User: The target is a ribosomal protein eL8/eL30/eS12/Gadd45 domain-containing protein: MPGNILFALSLCRKAGALVMGFDSVKDSVGKGKAQLVLCAGDLSEGTRRRVGAFCEDWVEVADLPETQFALAQISKKTTGVFAVTDPELAKLCRKNLAAQAANQKEERPCQ
The starting design is an 84-residue minibinder: GSAEYVVPLRIRLKSGEIRVFKLRLKKLDPESLNRAFRAIVRSASPEEKELIKETYRKIMDMYESGEIKELSEETLRKVLAKLQ

Modelled complex:
């Protein structure tokens, strides 16, 4: 029951509900499948702006504290843009992000 | 001027109330359809938003599968009537 986003994304991937990569995510958003879009913490400003533009007023975008390198544990490739296509798994991702942020506020976990 | 297609979208809320939205498209293509749906979502309640986005997803699934061969005004009206 870890309150972290890497765990939640791992579940999304195993469930076939994780879209990975800028072009694939943009396509998923345009087709109405994406429920939540997530951006790596080290995503370039230009790319982040483009993601915000194609999601504007349509799909929620969450900024992850994790780098693309850390997220490669899940994606098995370097990419900074993800989408979750299952509504319940998107709720789980939001919950784990909130819990992770709250834990950092109270104490810093050893990495 | 350029032609504008106006197609009604009817959403049934849990209360049984029906909300009617106008989809305004300049072209009959997927990008214009997405833009029209996004325009009405901006002023929609959370429940309406969910239903509107689900309707859009269903249309796009039908289009991708070939069940809808073209996004004509007639086809959109028929499909939306069936999905309400």
């Amino acid at each position: 029951m870890p309150g972290n986003i890497l765990f939640a994304l791992s579940l999304c991937r195993k469930a076939g509900a994780l879209v990975m990569g800028f072009d694939s995510v943009k396509d998923s958003v345009g087709k109405g499948k994406a429920q939540l879009v997530l951006c790596a913490g080290d995503l370039s400003e230009g790319t982040r702006r483009r993601v915000g533009a194609f999601c504007e007023d349509w799909v929620e975008v969450a900024d992850l504290p994790e780098t693309q390198f850390a997220l490669a544990q899940i994606s098995k490739k370097t990419t900074g843009v993800f989408a979750v296509t299952d509504p319940e798994l998107a709720k789980l991702c939001r919950k784990n992000l909130a819990a992770q942020a709250a834990n950092q506020k109270e104490e810093r976990p050893c990495q | 001027g350029s032609a504008e297609y106006v197609v009604p979208l009817r959403i049934r809320l849990k209360s049984g109330e029906i909300r009617v939205f106008k989809l305004r498209l300049k072209k009959l293509d997927p990008e214009s359809l997405n833009r029209a749906f996004r325009a009405i979502v901006r002023s929609a309640s959370p429940e309406e938003k969910e239903l509107i986005k689900e309707t859009y997803r269903k249309i796009m699934d039908m289009y991708e599968s070939g069940e809808i061969k073209e996004l004509s005004e007639e086809t959109l009206r028929k499909v939306l009537a069936k999905l309400q």
How does it sit on the target?

Model: Two binder helices meet the target around its loop residue Trp58. The first lays Phe37, Arg38 and Val41 against that tryptophan, while Arg42 pairs with target Asp57. The second reaches Trp58 through Lys53 and Tyr56, and meets target Lys31 to Lys33 through Tyr56, Arg57, Met60 and Glu64. All structures and outcomes here are computed, with no experimental confirmation.

User: What does p.Tyr56His do to the binder?

Model: Predicted affinity is much lower. Tyr56 hydrogen-bonds to the target's Gly30 backbone and rests against its Lys31, Gly32 and Trp58. The mutant cannot be placed reliably, so the histidine's contacts are unknown.

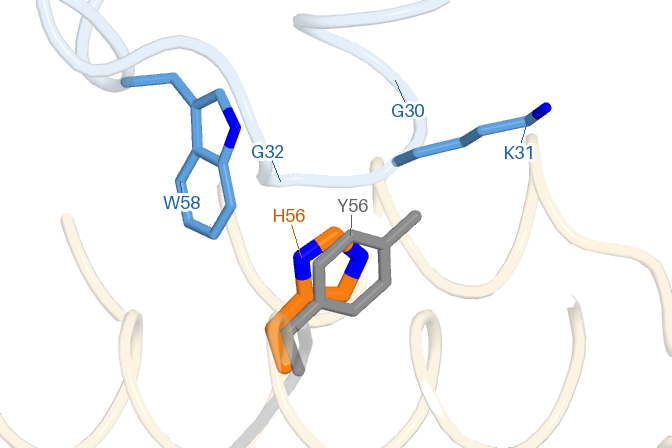
Binder p.Tyr56His, old side chain gray and new orange, with target Gly30, Lys31, Gly32 and Trp58 in blue. Each close-up shows one of several predicted models, with close polar atoms joined by dashes; the discussion ignores those that don't recur across predictions.

User: And p.Asn34Phe, in the first helix?

Model: Predicted affinity is higher, and this becomes the working design. Asparagine only grazes target Val29, Gly30 and Trp58, whereas phenylalanine settles against them, probably burying nonpolar surface. Binder Arg38 also gains a hydrogen bond to the target's Ala53 backbone.

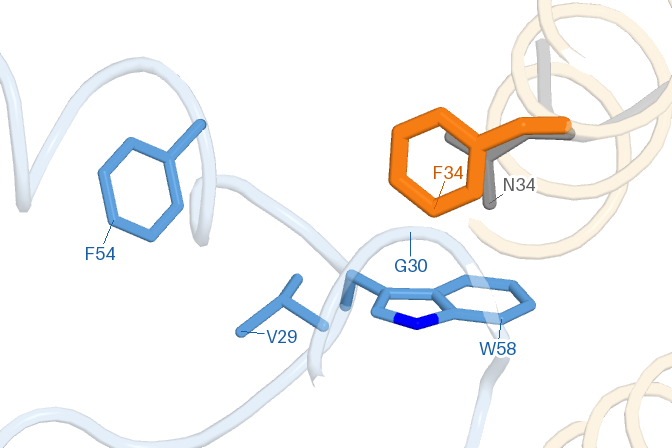
Binder p.Asn34Phe with target Val29, Gly30, Phe54 and Trp58.

User: What about p.Phe34Tyr?

Model: This mutant has lower predicted affinity, so Phe34 stays. Tyrosine keeps the ring's contacts and adds packing and a backbone hydrogen bond with target Phe54. These contacts do not explain the drop.

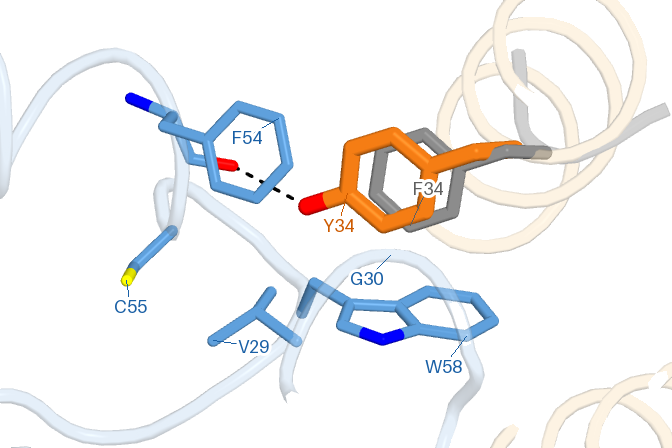
Binder p.Phe34Tyr with target Val29, Gly30, Phe54 and Trp58.

User: How does p.Lys53Leu fare?

Model: Its predicted affinity is far lower. Leucine still touches target Trp58, but lacks the amino group that hydrogen-bonds to its backbone, which suggests that this bond matters.

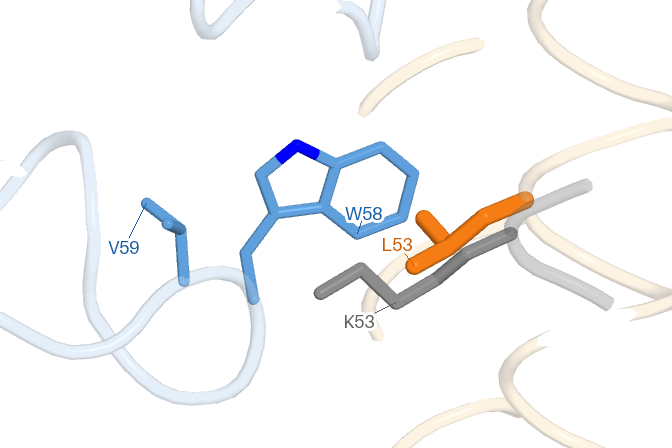
Binder p.Lys53Leu beside target Trp58 and Val59.

User: And p.Phe37Arg?

Model: Predicted affinity comes out much lower. Arginine lies against target Trp58 as phenylalanine does, but binder Arg38 loses that contact and binder Arg42 loses target Asp57, which pairs with binder Lys49 instead. The added charge may unsettle the neighbouring arginines.

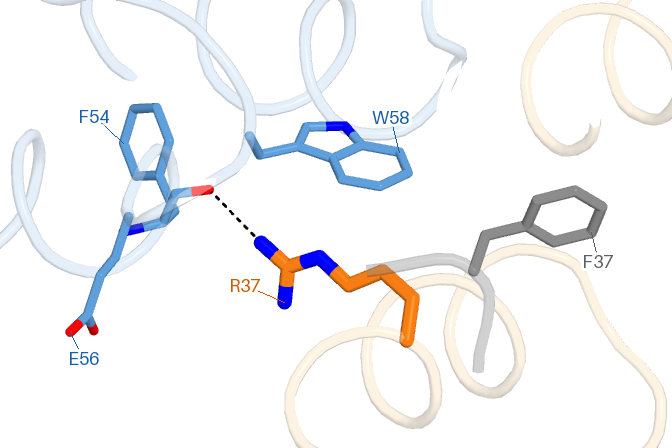
Binder p.Phe37Arg with target Phe54, Glu56 and Trp58.

User: What happens with p.Leu25Val/p.Ile40Ala/p.Tyr56His?

Model: Predicted affinity is higher, and all three mutations join Phe34 in the working design. Binder positions 25, in a strand, and 40, in the first helix, make no lasting target contact before or after. His56 keeps the bond to target Gly30 and the packing against Lys31 and Trp58, but no longer packs against either glycine. Target Asp57 gains contact with binder Val41 and a backbone hydrogen bond from binder Lys49. No single mutation can be credited, though histidine's effect appears to depend on its surroundings.

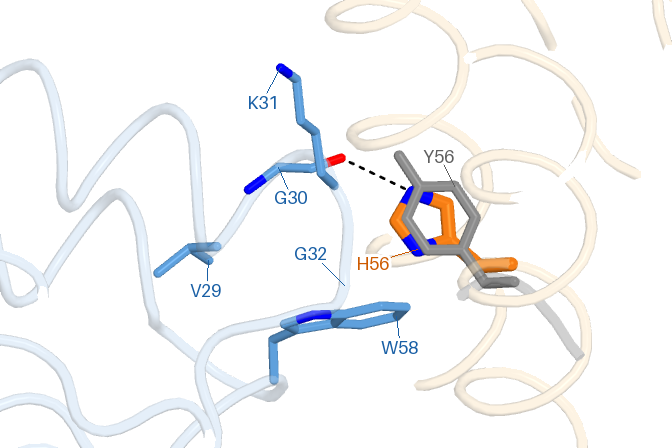
Binder p.Tyr56His with target Gly30, Lys31, Gly32 and Trp58.

User: What does p.Arg57Ile do?

Model: It gives lower predicted affinity. Arginine brushes target Lys31 and Gly32, while isoleucine sits against Gly32. Binder Glu31 gains a salt bridge to target Lys26, and binder Arg38 packs against target Phe54. These gains leave the decline unexplained.

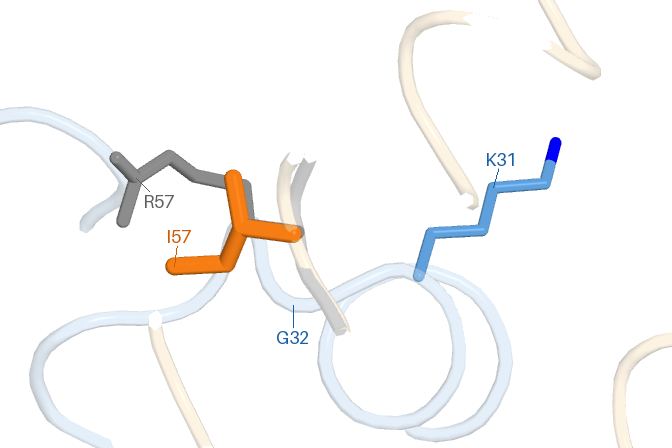
Binder p.Arg57Ile beside target Lys31 and Gly32.

User: And p.Phe34Leu?

Model: Predicted affinity is far lower. Phenylalanine spans target Val29, Gly30, Phe54 and Trp58; leucine reaches only Trp58, probably leaving the patch poorly covered. Binder Arg38 trades its bond to target Phe54 for contacts with Glu56, and binder Lys49 loses its bond to target Asp57.

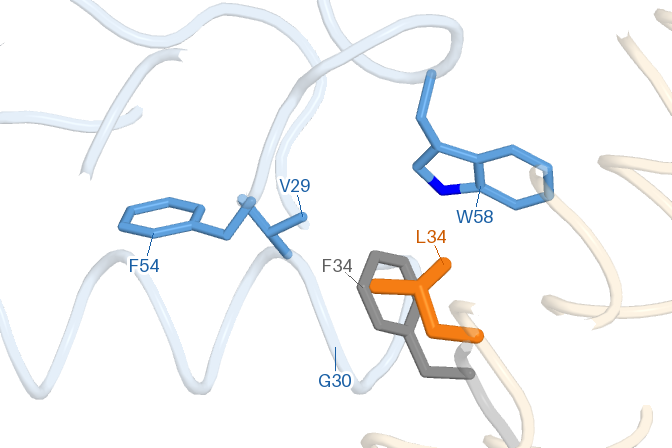
Binder p.Phe34Leu with target Val29, Gly30, Phe54 and Trp58.

User: What about p.Glu31Thr?

Model: Predicted affinity is about the same, and Glu31 stays. This first-helix glutamate only skims target Lys26, so little seems lost when threonine makes no stable contact.

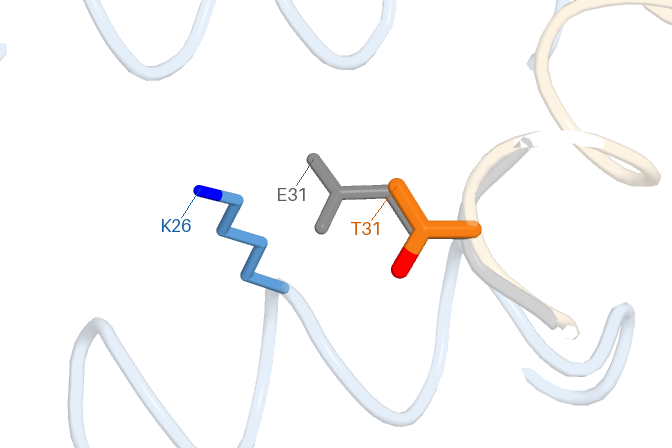
Binder p.Glu31Thr with target Lys26.

User: How does p.Arg42Leu compare?

Model: Here predicted affinity is lower. Leucine remains against target Asp57 but cannot form arginine's salt bridge, so the charge pairing probably contributes.

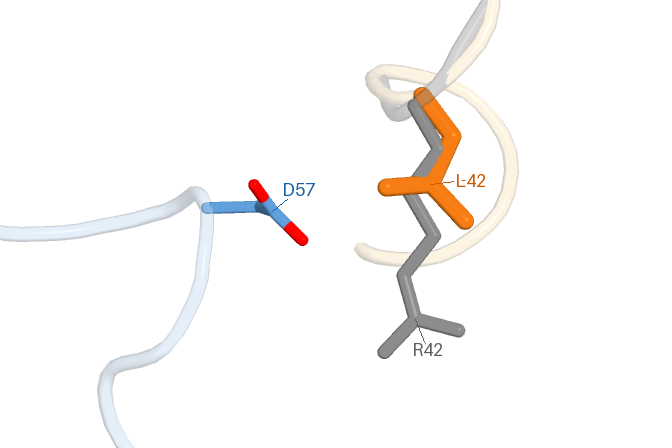
Binder p.Arg42Leu beside target Asp57.

User: And p.Glu31Asp?

Model: Predicted affinity is essentially unchanged, and the working design stands. The shorter acid loses the faint contact with target Lys26, again suggesting a peripheral position.

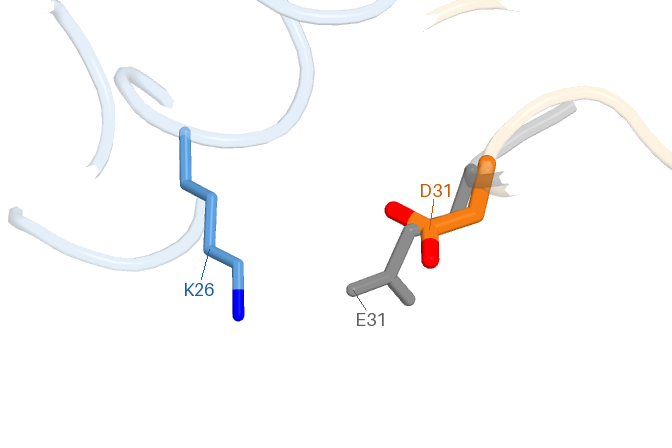
Binder p.Glu31Asp with target Lys26.

User: What comes of p.His56Ile/p.Met60Thr/p.Asp61Glu?

Model: Much lower predicted affinity. In the working design, His56 bonds to target Gly30, Met60 leans on target Lys31, and Asp61 hardly reaches target Lys33. Isoleucine's side chain cannot hydrogen-bond, but the mutant has no dependable placement, and the three effects cannot be separated.

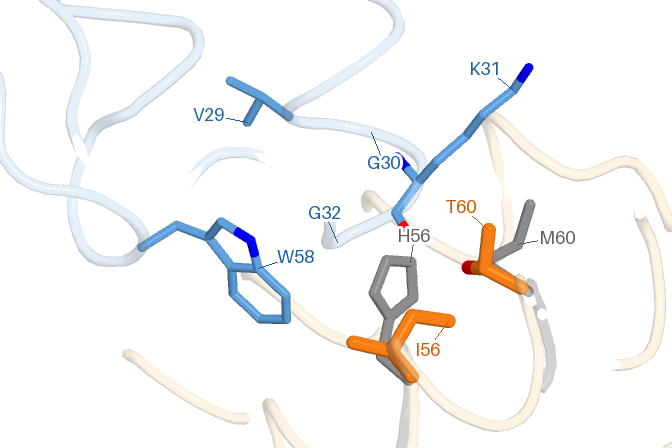
Binder p.His56Ile/p.Met60Thr laid onto the working design's pose, with target Gly30, Lys31, Gly32 and Trp58.

User: And p.Glu4Pro/p.Phe34Ile/p.Arg38Lys?

Model: Predicted affinity is far lower. Binder loop position 4 has no sustained target contact either way. Ile34 loses target Phe54, while Lys38 keeps the bond to the target's Phe54 backbone but not to Ala53. Binder Val41 and Lys49 also let go of target Asp57. Losing the flat ring or arginine's branched hydrogen-bond donors could each contribute.

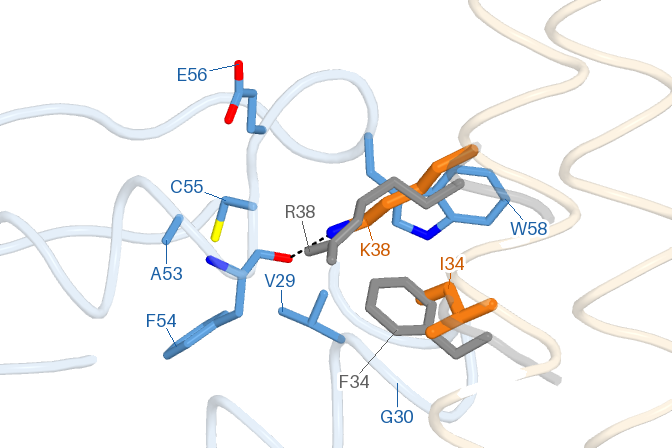
Binder p.Phe34Ile/p.Arg38Lys with target Val29, Gly30, Ala53, Phe54 and Trp58.

User: What does p.Glu64Arg do?

Model: It leaves predicted affinity much lower. Glutamate forms salt bridges with target Lys31 and Lys33; arginine removes them and puts a positive charge beside Lys33, probably causing repulsion. Binder Arg38 also loses target Ala53, and binder Val41 loses target Asp57.

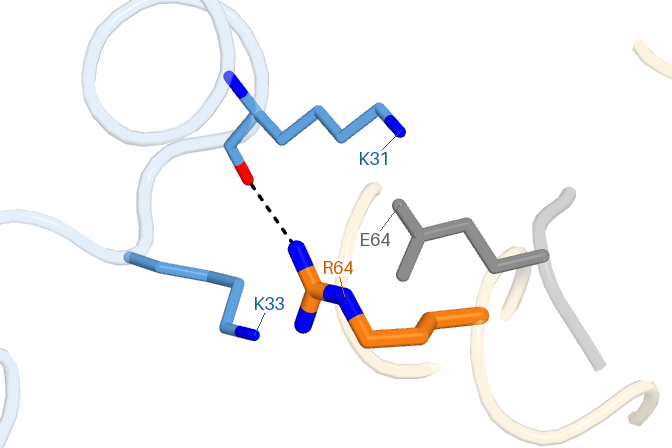
Binder p.Glu64Arg beside target Lys31 and Lys33.

User: How about p.Lys53Phe?

Model: Predicted affinity is lower. Like leucine, phenylalanine touches target Trp58 without bonding to its backbone. Nonpolar contact alone seems unable to replace lysine.

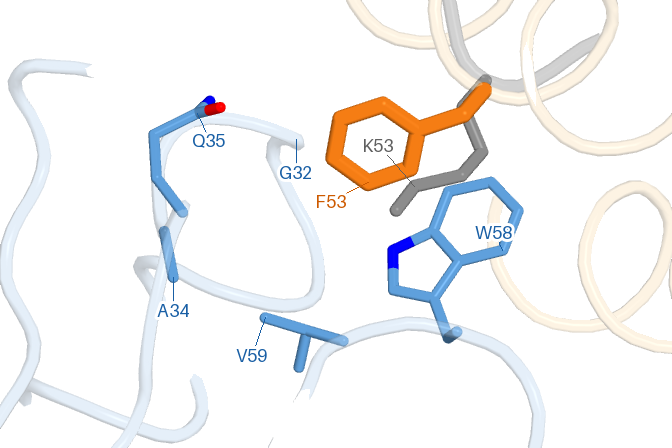
Binder p.Lys53Phe with target Gly32, Gln35, Trp58 and Val59.

User: And p.Phe34Gln/p.Arg42Met/p.Arg57Glu?

Model: This mutant's predicted affinity is far lower. It removes the ring covering target Val29, Gly30, Phe54 and Trp58, neutralises the partner of target Asp57, and reverses a charge near target Lys31. No trustworthy bound arrangement emerges, so the new contacts and each mutation's share are unknown.

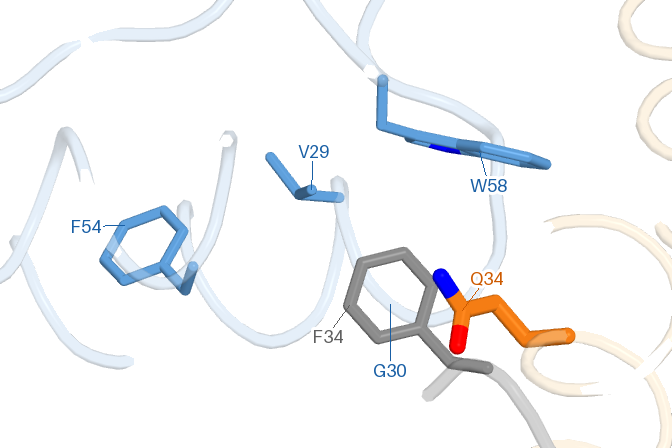
Binder p.Phe34Gln with target Val29, Gly30, Phe54 and Trp58.

User: What about p.Val41Glu/p.Arg42Glu/p.Lys53Phe?

Model: Predicted affinity is much lower. Val41 and Arg42 both meet target Asp57, so acids there might repel it, while Phe53 cannot supply lysine's bond to target Trp58. This remains inference, as the mutant's position on the target is uncertain.

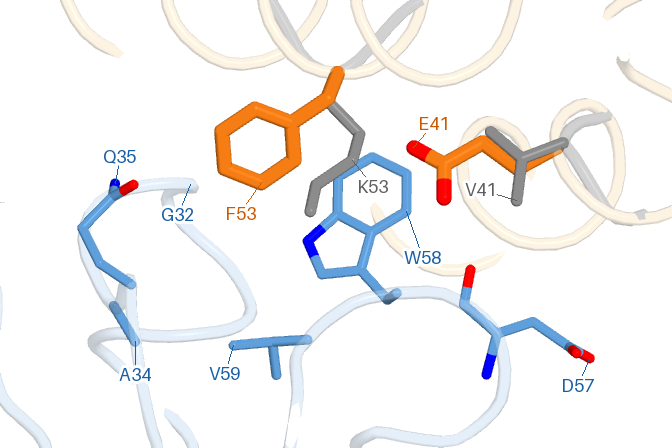
Binder p.Val41Glu/p.Lys53Phe laid onto the working design's pose, with target Gly32, Gln35, Asp57 and Trp58.

User: And p.Glu31Ala/p.Phe37Trp/p.Val41Leu?

Model: Together they give far lower predicted affinity. Ala31 loses a marginal contact with target Lys26. Trp37 and Leu41 still meet target Trp58, but binder Lys53 loses its bond there, and target Asp57 loses packing from binder Arg42 and its bond from binder Lys49. The larger side chains may crowd the interface.

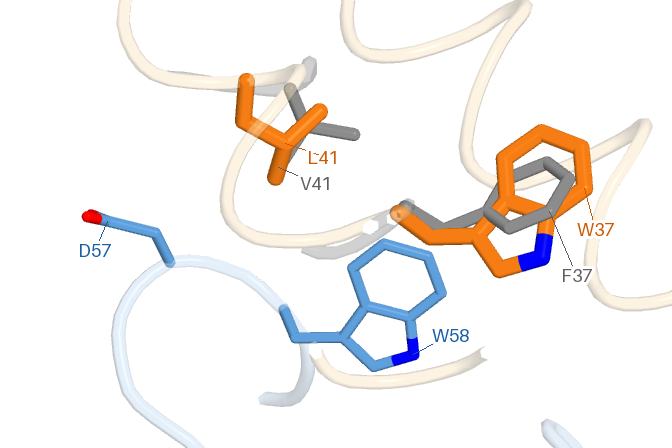
Binder p.Phe37Trp/p.Val41Leu beside target Asp57 and Trp58.

User: What does p.Phe34Tyr do in the current working design?

Model: Predicted affinity is higher, and the mutation is kept. Tyrosine retains phenylalanine's contacts with target Val29, Gly30, Phe54 and Trp58, and adds a hydrogen bond to the Phe54 backbone. That bond also appears in the earlier tyrosine mutant, whose predicted affinity is lower, so the benefit seems to depend on the binder background of Val25, Ala40 and His56.

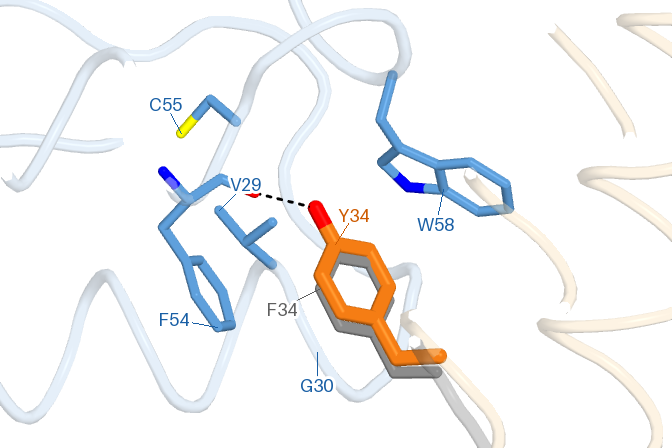
Binder p.Phe34Tyr with target Val29, Gly30, Phe54 and Trp58.

User: Which design comes out best overall?

Model: The one carrying p.Leu25Val/p.Asn34Tyr/p.Ile40Ala/p.Tyr56His, with a confidently modelled interface and far higher predicted affinity than the start: GSAEYVVPLRIRLKSGEIRVFKLRVKKLDPESLYRAFRAAVRSASPEEKELIKETHRKIMDMYESGEIKELSEETLRKVLAKLQ

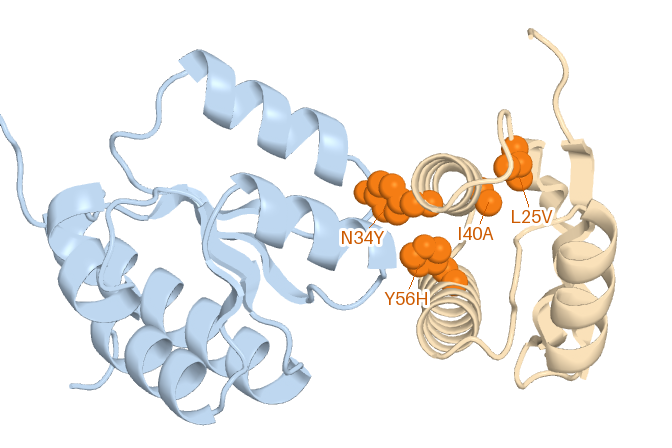
The final complex, target pale blue and binder pale orange, with side chains that differ from the start as orange spheres.

User: What does this target want from a binder?

Model: The predictions favor close packing around target Trp58, from an aromatic ring at binder position 34 together with Phe37 and Val41. Around these, they favor hydrogen bonds to the target backbone: binder Arg38 to Ala53 and Phe54, binder Lys53 to Trp58, and binder position 56 to Gly30. They also favor complementary charges, with binder Arg42 facing target Asp57 and binder Glu64 facing target Lys31 and Lys33.

They disfavor aliphatic replacements at binder positions 34, 42 and 57, nonpolar ones at 53, arginine at 37 or 64, and possibly extra bulk at 37 and 41, while position 31 tolerates threonine or aspartate. The choices of phenylalanine or tyrosine at 34, and tyrosine or histidine at 56, depend on the rest of the binder, with Tyr34 and His56 favored alongside Val25 and Ala40.